# Shaping a minibinder against a Mobiluncus TerB-C domain-containing protein

Target sequence: MDEGEEEIRLVLQHMHQQKVITDQEFKDMNTLIDDDGTLGALAGISAVVQNDPNGIPSELLDEILALEPVFDEEYYQDMLDALQERV

Starting binder sequence: MSEEEKEELKREYERLKRIIEEDPEVESPIGMLNNLTENYIEQGQFDLAAIVAELLRRRIERAARERQ

The predicted pose of the binder on its target:
């Protein structure tokens, strides 16, 4: 699972570099990945997007959606759909 | 999800939320999961809320074990 996690962590770095997430949020999201894997990652990303829908650049949203092949759990598509409905 | 299952989820979430409020050493990521669970409940997406609430429960249990 490390290769999919590496792709997710690169997207998180972009979110952090563009100040979409704070230093604390970045640390928290890496902790979620360490403990809960790709589901933890998607939950963390979903939490950020739903909390600040207007502050998410479309380029980052595209990068997040491109992670779909990494998310292989049964409910991931429903979570991605809910994330997209946030604009 | 049936109305009975929705009521059970709401009760379970309220219990988890109270545990978080009473435990000052609970990890910061729990706040993110808590907010997401409430958002899904408000949106009527109870299946998704149940998934996130399970992650929330796991973190609460993990934090409790680390204090032993």
């Amino acid at each position: 699972m490390d290769e999919g996690e590496e792709e997710i962590r690169l997207v998180l770095q972009h979110m952090h570099q563009q100040k979409v997430i704070t230093d604390q949020e970045f640390k928290d999201m890496n902790t979620l990945i360490d403990d809960d894997g790709t589901l933890g990652a998607l939950a963390g990303i979903s939490a950020v997007v739903q909390n600040d829908p207007n502050g998410i650049p479309s380029e980052l949203l595209d990068e997040i959606l491109a992670l779909e092949p990494v998310f292989d759990e049964e409910y991931y598509q429903d979570m991605l759909d809910a994330l997209q409905e946030r604009v | 999800m049936s109305e009975e299952e929705k009521e059970e989820l709401k009760r379970e979430y309220e219990r988890l939320k109270r545990i978080i409020e009473e435990d000052p050493e609970v990890e910061s990521p729990i706040g993110m999961l808590n907010n997401l669970t409430e958002n899904y409940i408000e949106q009527g997406q109870f299946d998704l809320a149940a998934i996130v609430a399970e992650l929330l429960r796991r973190r609460i249990e993990r934090a409790a074990r680390e204090r032993q």

The target was a TerB-C domain-containing protein from Mobiluncus, possibly a single domain of it. Its helical binding site combined a nonpolar surface, including Met29, Leu32, Leu39, Ala43, Ala47 and Met79, with the acidic residues Asp28, Asp35, Asp36 and Asp78. The 68-residue binder met this site with its second and third helices.

All structures and binding effects described here were computed, and none was measured. Each design was made from, and compared with, the best one so far, called the working design.

## 1. I20V

With I20V swapped in, the binder was predicted to bind much like the starting design. Neither isoleucine nor the smaller valine made lasting contact with the target from this position in helix 1, which plausibly explained the indifference. Ile20 was retained.

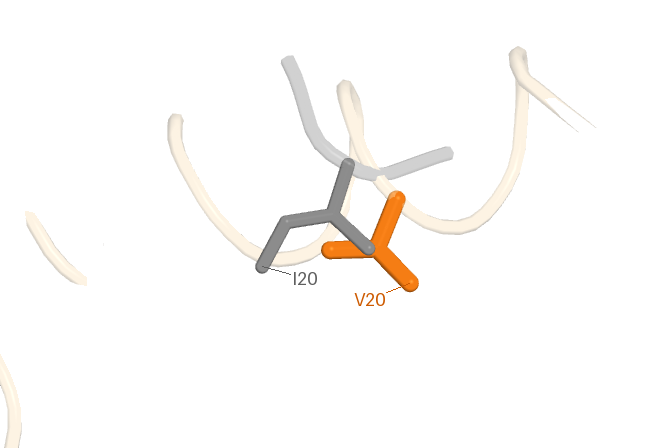
I20V, with no target residue near enough to draw; close-ups show the old side chain in gray, the new one in orange and target residues in blue. Only one of the repeated predictions is pictured each time, with dashes for its possible hydrogen bonds; some don't hold up in repeat predictions, and the text doesn't count them.

## 2. M32H

M32H likely made the binder looser than the working design. Met32, in helix 2, had rested against the target's Met29, Gly44 and Ala47. The variant docked differently, with His32 against the target's Leu32 and Asp36. A rigid, polar ring may have fitted poorly on the nonpolar patch that flexible methionine had covered. Met32 stayed.

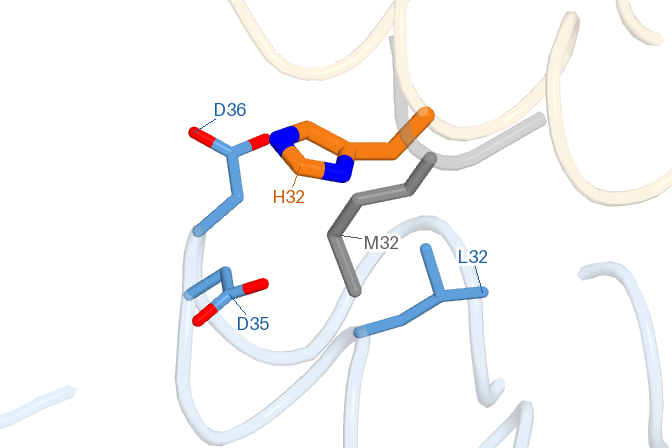
M32H near target Leu32, Asp35 and Asp36, with the old binder overlaid on the new pose.

## 3. P29V

Against this target, P29V was a probable improvement. Pro29, in helix 2, had packed against the target's Asp28 and Leu32. Valine kept those contacts and added a backbone hydrogen bond to Asp28, although the binder's Met32 lost touch with target Gly44. Proline has no backbone NH to donate, so valine may have helped by supplying one while remaining compact and nonpolar. P29V was carried forward.

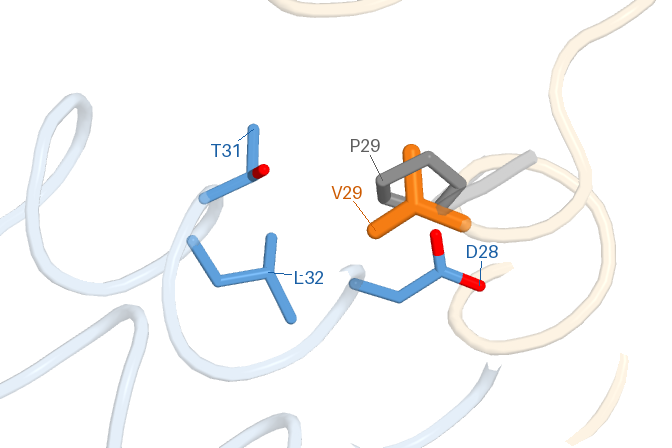
P29V beside target Asp28, Thr31 and Leu32.

## 4. G31L+Q43N

G31L+Q43N was likely a wash. Both positions lay in helix 2, where residue 31 had no stable target partner before or after. Gln43 had hydrogen-bonded to the target's Gln50, whereas the shorter asparagine only grazed target Arg86. The binder's Leu36 also lost contact with Gln50. These interactions therefore seemed dispensable, unless Leu31 compensated indirectly. Neither substitution was kept.

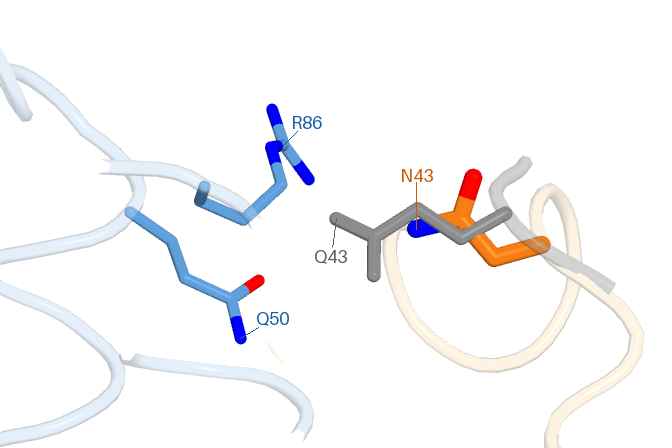
Q43N with target Gln50 and Arg86.

## 5. S28Y+I51A+R59Y

Swapping in S28Y+I51A+R59Y gave a far weaker predicted binder. Ser28, in helix 2, had hydrogen-bonded to the target's Gln24 and Asp28. In helix 3, Ile51 had lain against target Leu39 and Tyr75, and Arg59 had formed a salt bridge with target Asp35.

The variant could not be placed reliably, so its contacts were unknown. Crowding at 28, reduced packing at 51 and lost charge at 59 were all plausible causes, and the set was discarded.

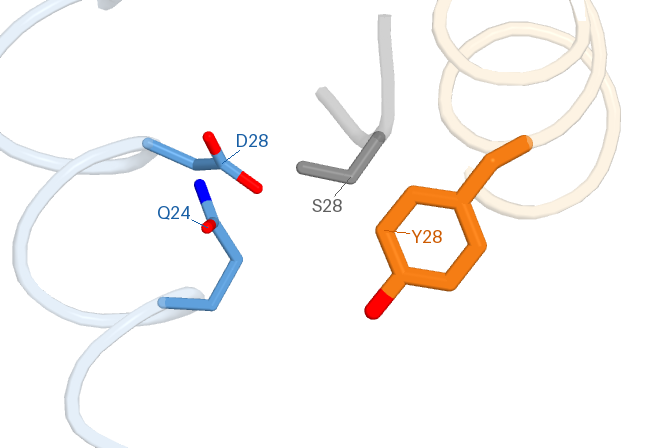
S28Y near target Gln24 and Asp28, overlaid on the earlier pose.

## 6. L36R

L36R likely made the binder much looser. From helix 2, Leu36 had nestled among the target's Ala43, Ser46, Ala47 and Gln50; with arginine, no dependable binding arrangement emerged. Because this substitution stood alone, the loss could be assigned to position 36. That uncharged patch of mostly small residues probably offered a long, charged side chain little return for shedding its water. Leu36 was retained.

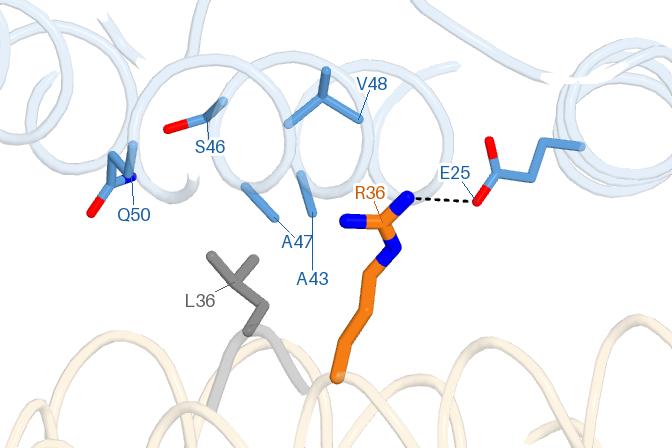
L36R among target Glu25, Ala43, Ser46, Ala47, Val48 and Gln50.

## 7. V29F+I51A+L55K

On this target, V29F+I51A+L55K was a probable impairment, and a large one. Val29 had engaged the target's Asp28 and Leu32, while Ile51 and Leu55 in helix 3 had shared target Leu39 and touched Tyr75 and Asp36, respectively. The variant's placement was uncertain. Alanine and lysine may have stripped nonpolar cover from Leu39, or phenylalanine may have been too bulky at 29. None was adopted.

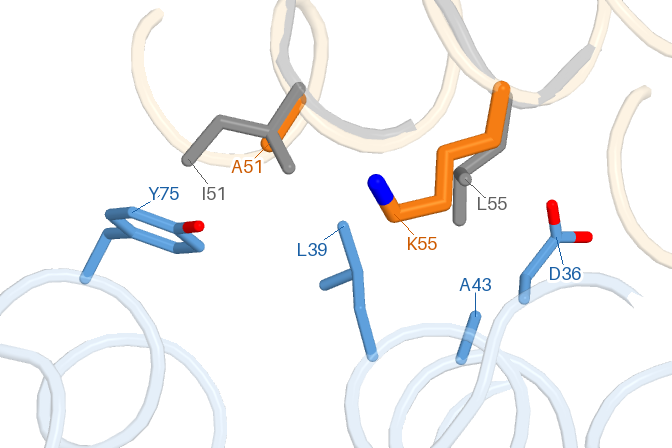
L55K and I51A near target Asp36, Leu39, Ala43 and Tyr75, overlaid on the earlier pose.

## 8. V29R+L33I+L55W

V29R+L33I+L55W was likely a major setback. The binder's Val29 and Leu33 had both met target Leu32, and its Leu55 had met target Asp36 and Leu39. No convincing complex was found for the variant. Arginine introduced charge beside a nonpolar contact, while isoleucine and tryptophan remained hydrophobic but changed branching or size. Any of these could have disturbed the fit, and the working design stood.

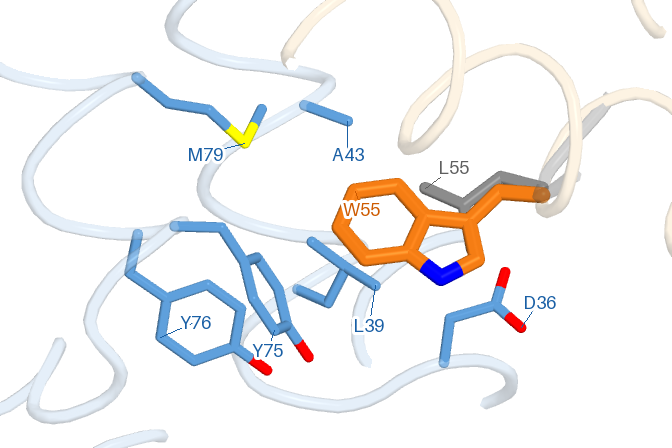
L55W near target Asp36, Leu39, Tyr75 and Met79, overlaid on the earlier pose.

## 9. Y13F+V26A+R58K

With Y13F+V26A+R58K, the binder ended up stronger in the prediction. The positions lay in helix 1, a loop and helix 3, respectively, and none touched the target consistently in either design.

Elsewhere, the binder's Val29 gained contact with target Met29, and its Leu33 with target Ala43. Its Glu27 also approached target Asp28, a potentially repulsive pairing. A subtle reseating of the binder may have helped, but the contacts did not reveal which substitution mattered or why. All three entered the working design.

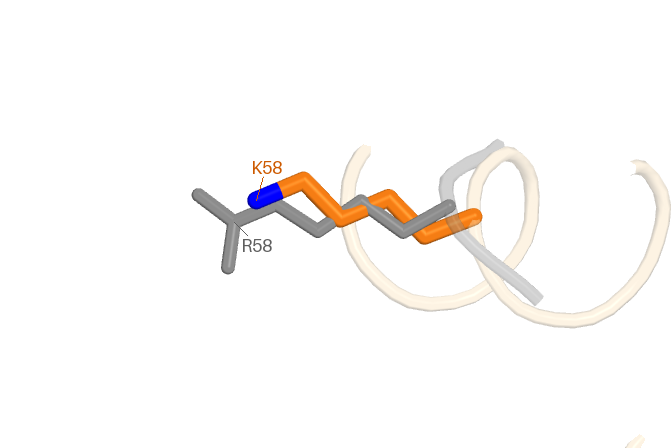
R58K, with no target residue near enough to draw.

## 10. E12L+Y40F+L48A

E12L+Y40F+L48A likely loosened binding greatly. Position 12, in helix 1, had no steady target partner either way. Tyr40, in helix 2, had brushed the target's Ser46, Gln50, Met79 and Ala82; phenylalanine brushed only Ser46 and Gln50. Leu48, in helix 3, had packed against target Asp78 and Met79, whereas alanine scarcely reached Asp78.

The binder shifted, losing the backbone hydrogen bond from its Ser28 to target Asp28 and the contact between its Val29 and target Met29. Thinner packing around Met79 was a reasonable explanation, though no substitution was isolated. The set was dropped.

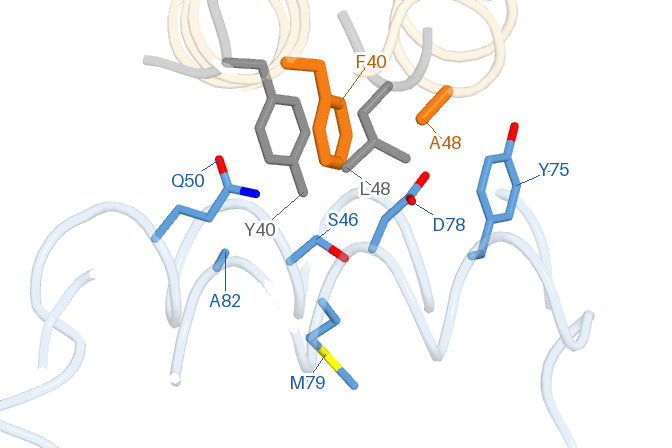
L48A and Y40F with target Ser46, Gln50, Tyr75, Asp78, Met79 and Ala82.

## 11. V29T+M32R+I51L

Against the target, V29T+M32R+I51L was probably a severe impairment. Val29 had contacted target Asp28, Met29 and Leu32, and Met32 had covered target Met29 and Ala47. Ile51 had met target Leu39 and Tyr75. The variant had no trustworthy placement. Arginine at 32 was a natural suspect, since histidine there had also fared poorly, but threonine's polarity or leucine's different shape could have contributed. None was kept.

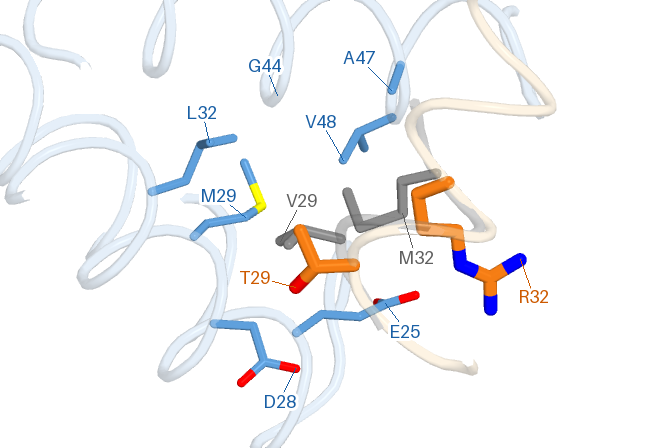
M32R and V29T near target Asp28, Met29, Leu32 and Ala47, overlaid on the earlier pose.

## 12. E27D+Q43N+L55K

E27D+Q43N+L55K was likely a large setback. The binder docked in a different way. Its loop residue 27 no longer sat near the like charge of target Asp28, and its residue 43 hydrogen-bonded to that aspartate instead of target Gln50. Where Leu55 had touched target Asp36, Lys55 lay against target Tyr75 and formed a salt bridge with Asp78.

Individually attractive contacts thus did not guarantee a better interface, perhaps because they came at the cost of the original fit. The working design was unchanged.

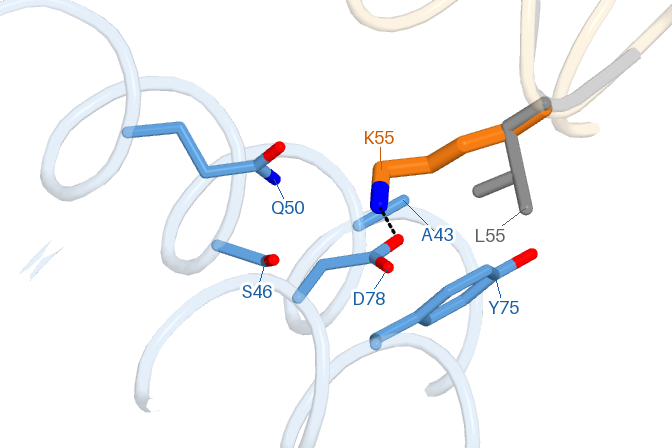
L55K near target Ala43, Ser46, Gln50, Tyr75 and Asp78, with the old binder overlaid on the new pose.

## 13. L36Q+L48I

Swapping in L36Q+L48I left a binder expected to be far weaker. Leu36 had occupied the patch around target Ala43 and Ala47, and Leu48 had met target Asp78 and Met79. The new contacts could not be established. Together with L36R, the result suggested that position 36 disfavored polar side chains even without charge, although isoleucine at 48 might have shared responsibility. Neither was adopted.

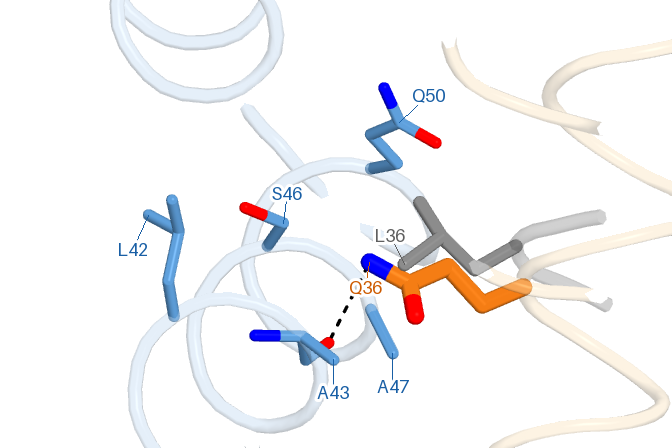
L36Q among target Leu42, Ala43, Ser46, Ala47 and Gln50.

## 14. L48P+A53L

L48P+A53L likely made the binder tighter than the working design. Pro48 preserved leucine's contacts with the target's Asp78 and Met79, while position 53, also in helix 3, remained without a stable target partner. Elsewhere, the binder's Ser28 gained packing and a hydrogen bond with target Gln24, its Leu33 regained target Leu32, and its Glu27 drew away from target Asp28. In exchange, Ser28 lost its backbone hydrogen bond to Asp28, and Val29 lost target Met29.

Proline is often tolerated near the start of a helix, as here, and Leu53 may have supported the binder's own fold. Their effects could not be separated, and both were carried forward.

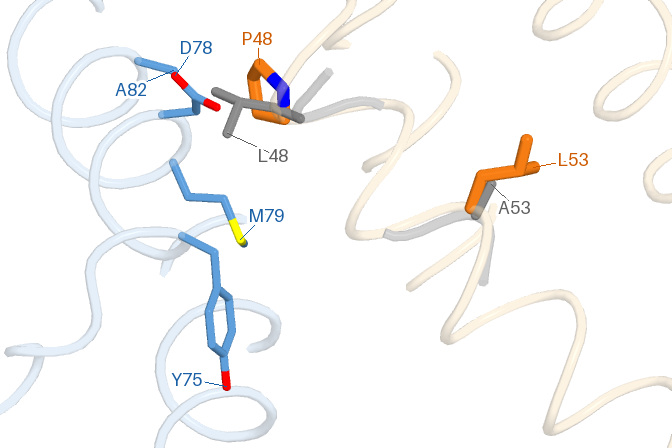
L48P and A53L with target Tyr75, Asp78, Met79 and Ala82.

## 15. Q43Y+L55R

On this target, Q43Y+L55R was probably a major impairment. Gln43 had hydrogen-bonded to target Gln50, and Leu55 had rested on target Leu39. The variant found no well-defined position. Despite the acidic residues nearby, arginine may have been a poor replacement for leucine against Leu39, echoing the designs containing L55K. Tyrosine's bulk at 43 was another possible cause. Both were rejected.

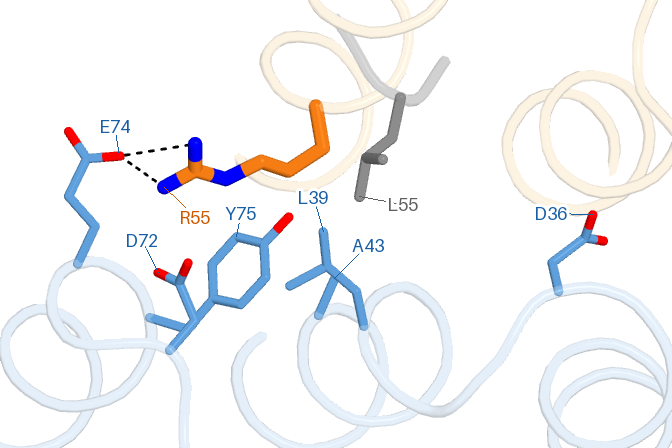
L55R with target Asp36, Leu39, Ala43, Asp72, Glu74 and Tyr75.

## 16. S28H+P48Y+L55F

S28H+P48Y+L55F was likely a severe setback. Ser28 had hydrogen-bonded to target Gln24 and Asp28, Pro48 had met target Asp78 and Met79, and Leu55 had met target Leu39. Each gave way to a larger aromatic residue. Crowding seemed plausible, but without a reliable complex it could not be located. The working design was retained.

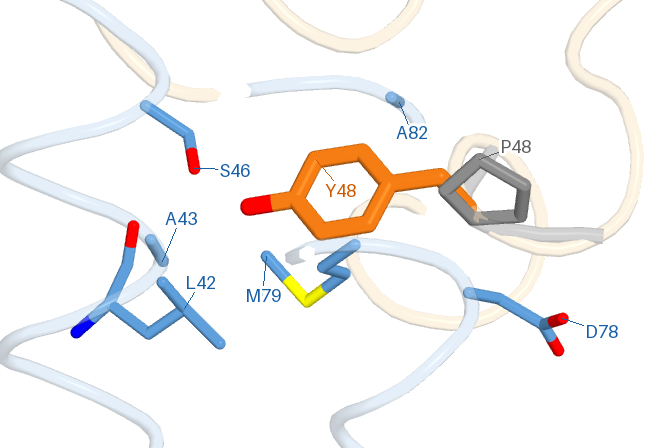
P48Y near target Leu42, Ala43, Ser46, Asp78, Met79 and Ala82, overlaid on the earlier pose.

## 17. S28R+R59Y

With S28R+R59Y swapped in, predicted binding ended up far weaker. Ser28 had hydrogen-bonded to target Gln24 and Asp28, and Arg59 had formed salt bridges with target Asp35 and Asp36. How the variant would dock remained unclear. Arginine may have been too long for the serine's place despite its complementary charge, and tyrosine could not reproduce the salt bridges. Neither was kept.

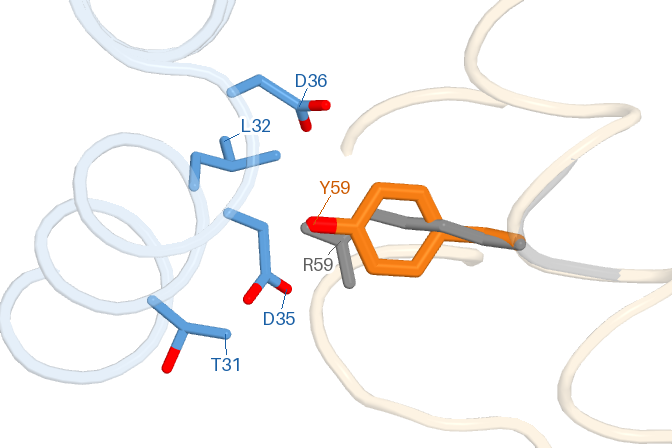
R59Y near target Thr31, Leu32, Asp35 and Asp36, overlaid on the earlier pose.

## The final design

The best design overall was design 14, carrying Y13F+V26A+P29V+L48P+A53L+R58K. It was predicted to bind far better than the starting design, and its interface was modelled with confidence.

Final binder sequence: MSEEEKEELKREFERLKRIIEEDPEAESVIGMLNNLTENYIEQGQFDPAAIVLELLRKRIERAARERQ

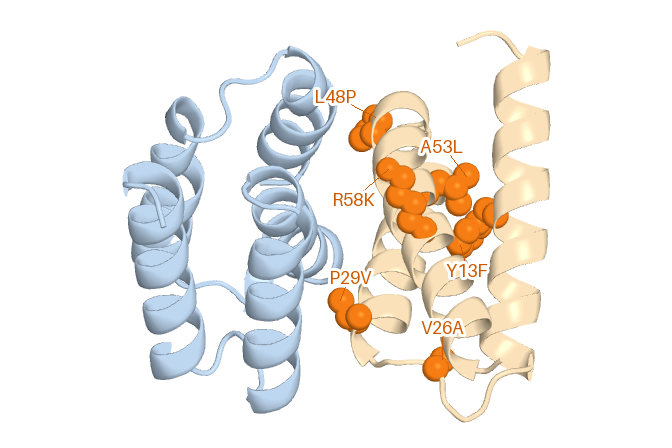
The final complex, with the target in pale blue, the binder in pale orange and side chains that differ from the start as orange spheres.

## What this target wants from a binder

The predictions favored a closely fitted nonpolar center. On the binder's helix 2, this meant leucine at 36 against target Ala43 and Ala47, methionine at 32 against target Met29 and Ala47, and Val29 and Leu33 against target Leu32. Valine at 29 also allowed a backbone hydrogen bond to target Asp28. Single substitutions made the evidence clearest at 29, 32 and 36. On helix 3, Pro48, Ile51 and Val52 covered target Met79, while Leu55 covered target Leu39.

Around that center, the favored design kept a small hydrogen-bonding residue, Ser28, for target Gln24 and Asp28. It offered positive charge through Arg59 to target Asp35 and Asp36, and through Arg62 to Asp35. The hydrogen bond from its Gln43 appeared less important, and positions outside the interface were worth varying.

The predictions argued against polar or charged replacements at binder positions 32 and 36. Less certainly, because the substitutions came in combinations, they also argued against bulky residues at 28 and 29, alanine at 48 or 51, positive or aromatic side chains at 55, and removal of the charge at 59.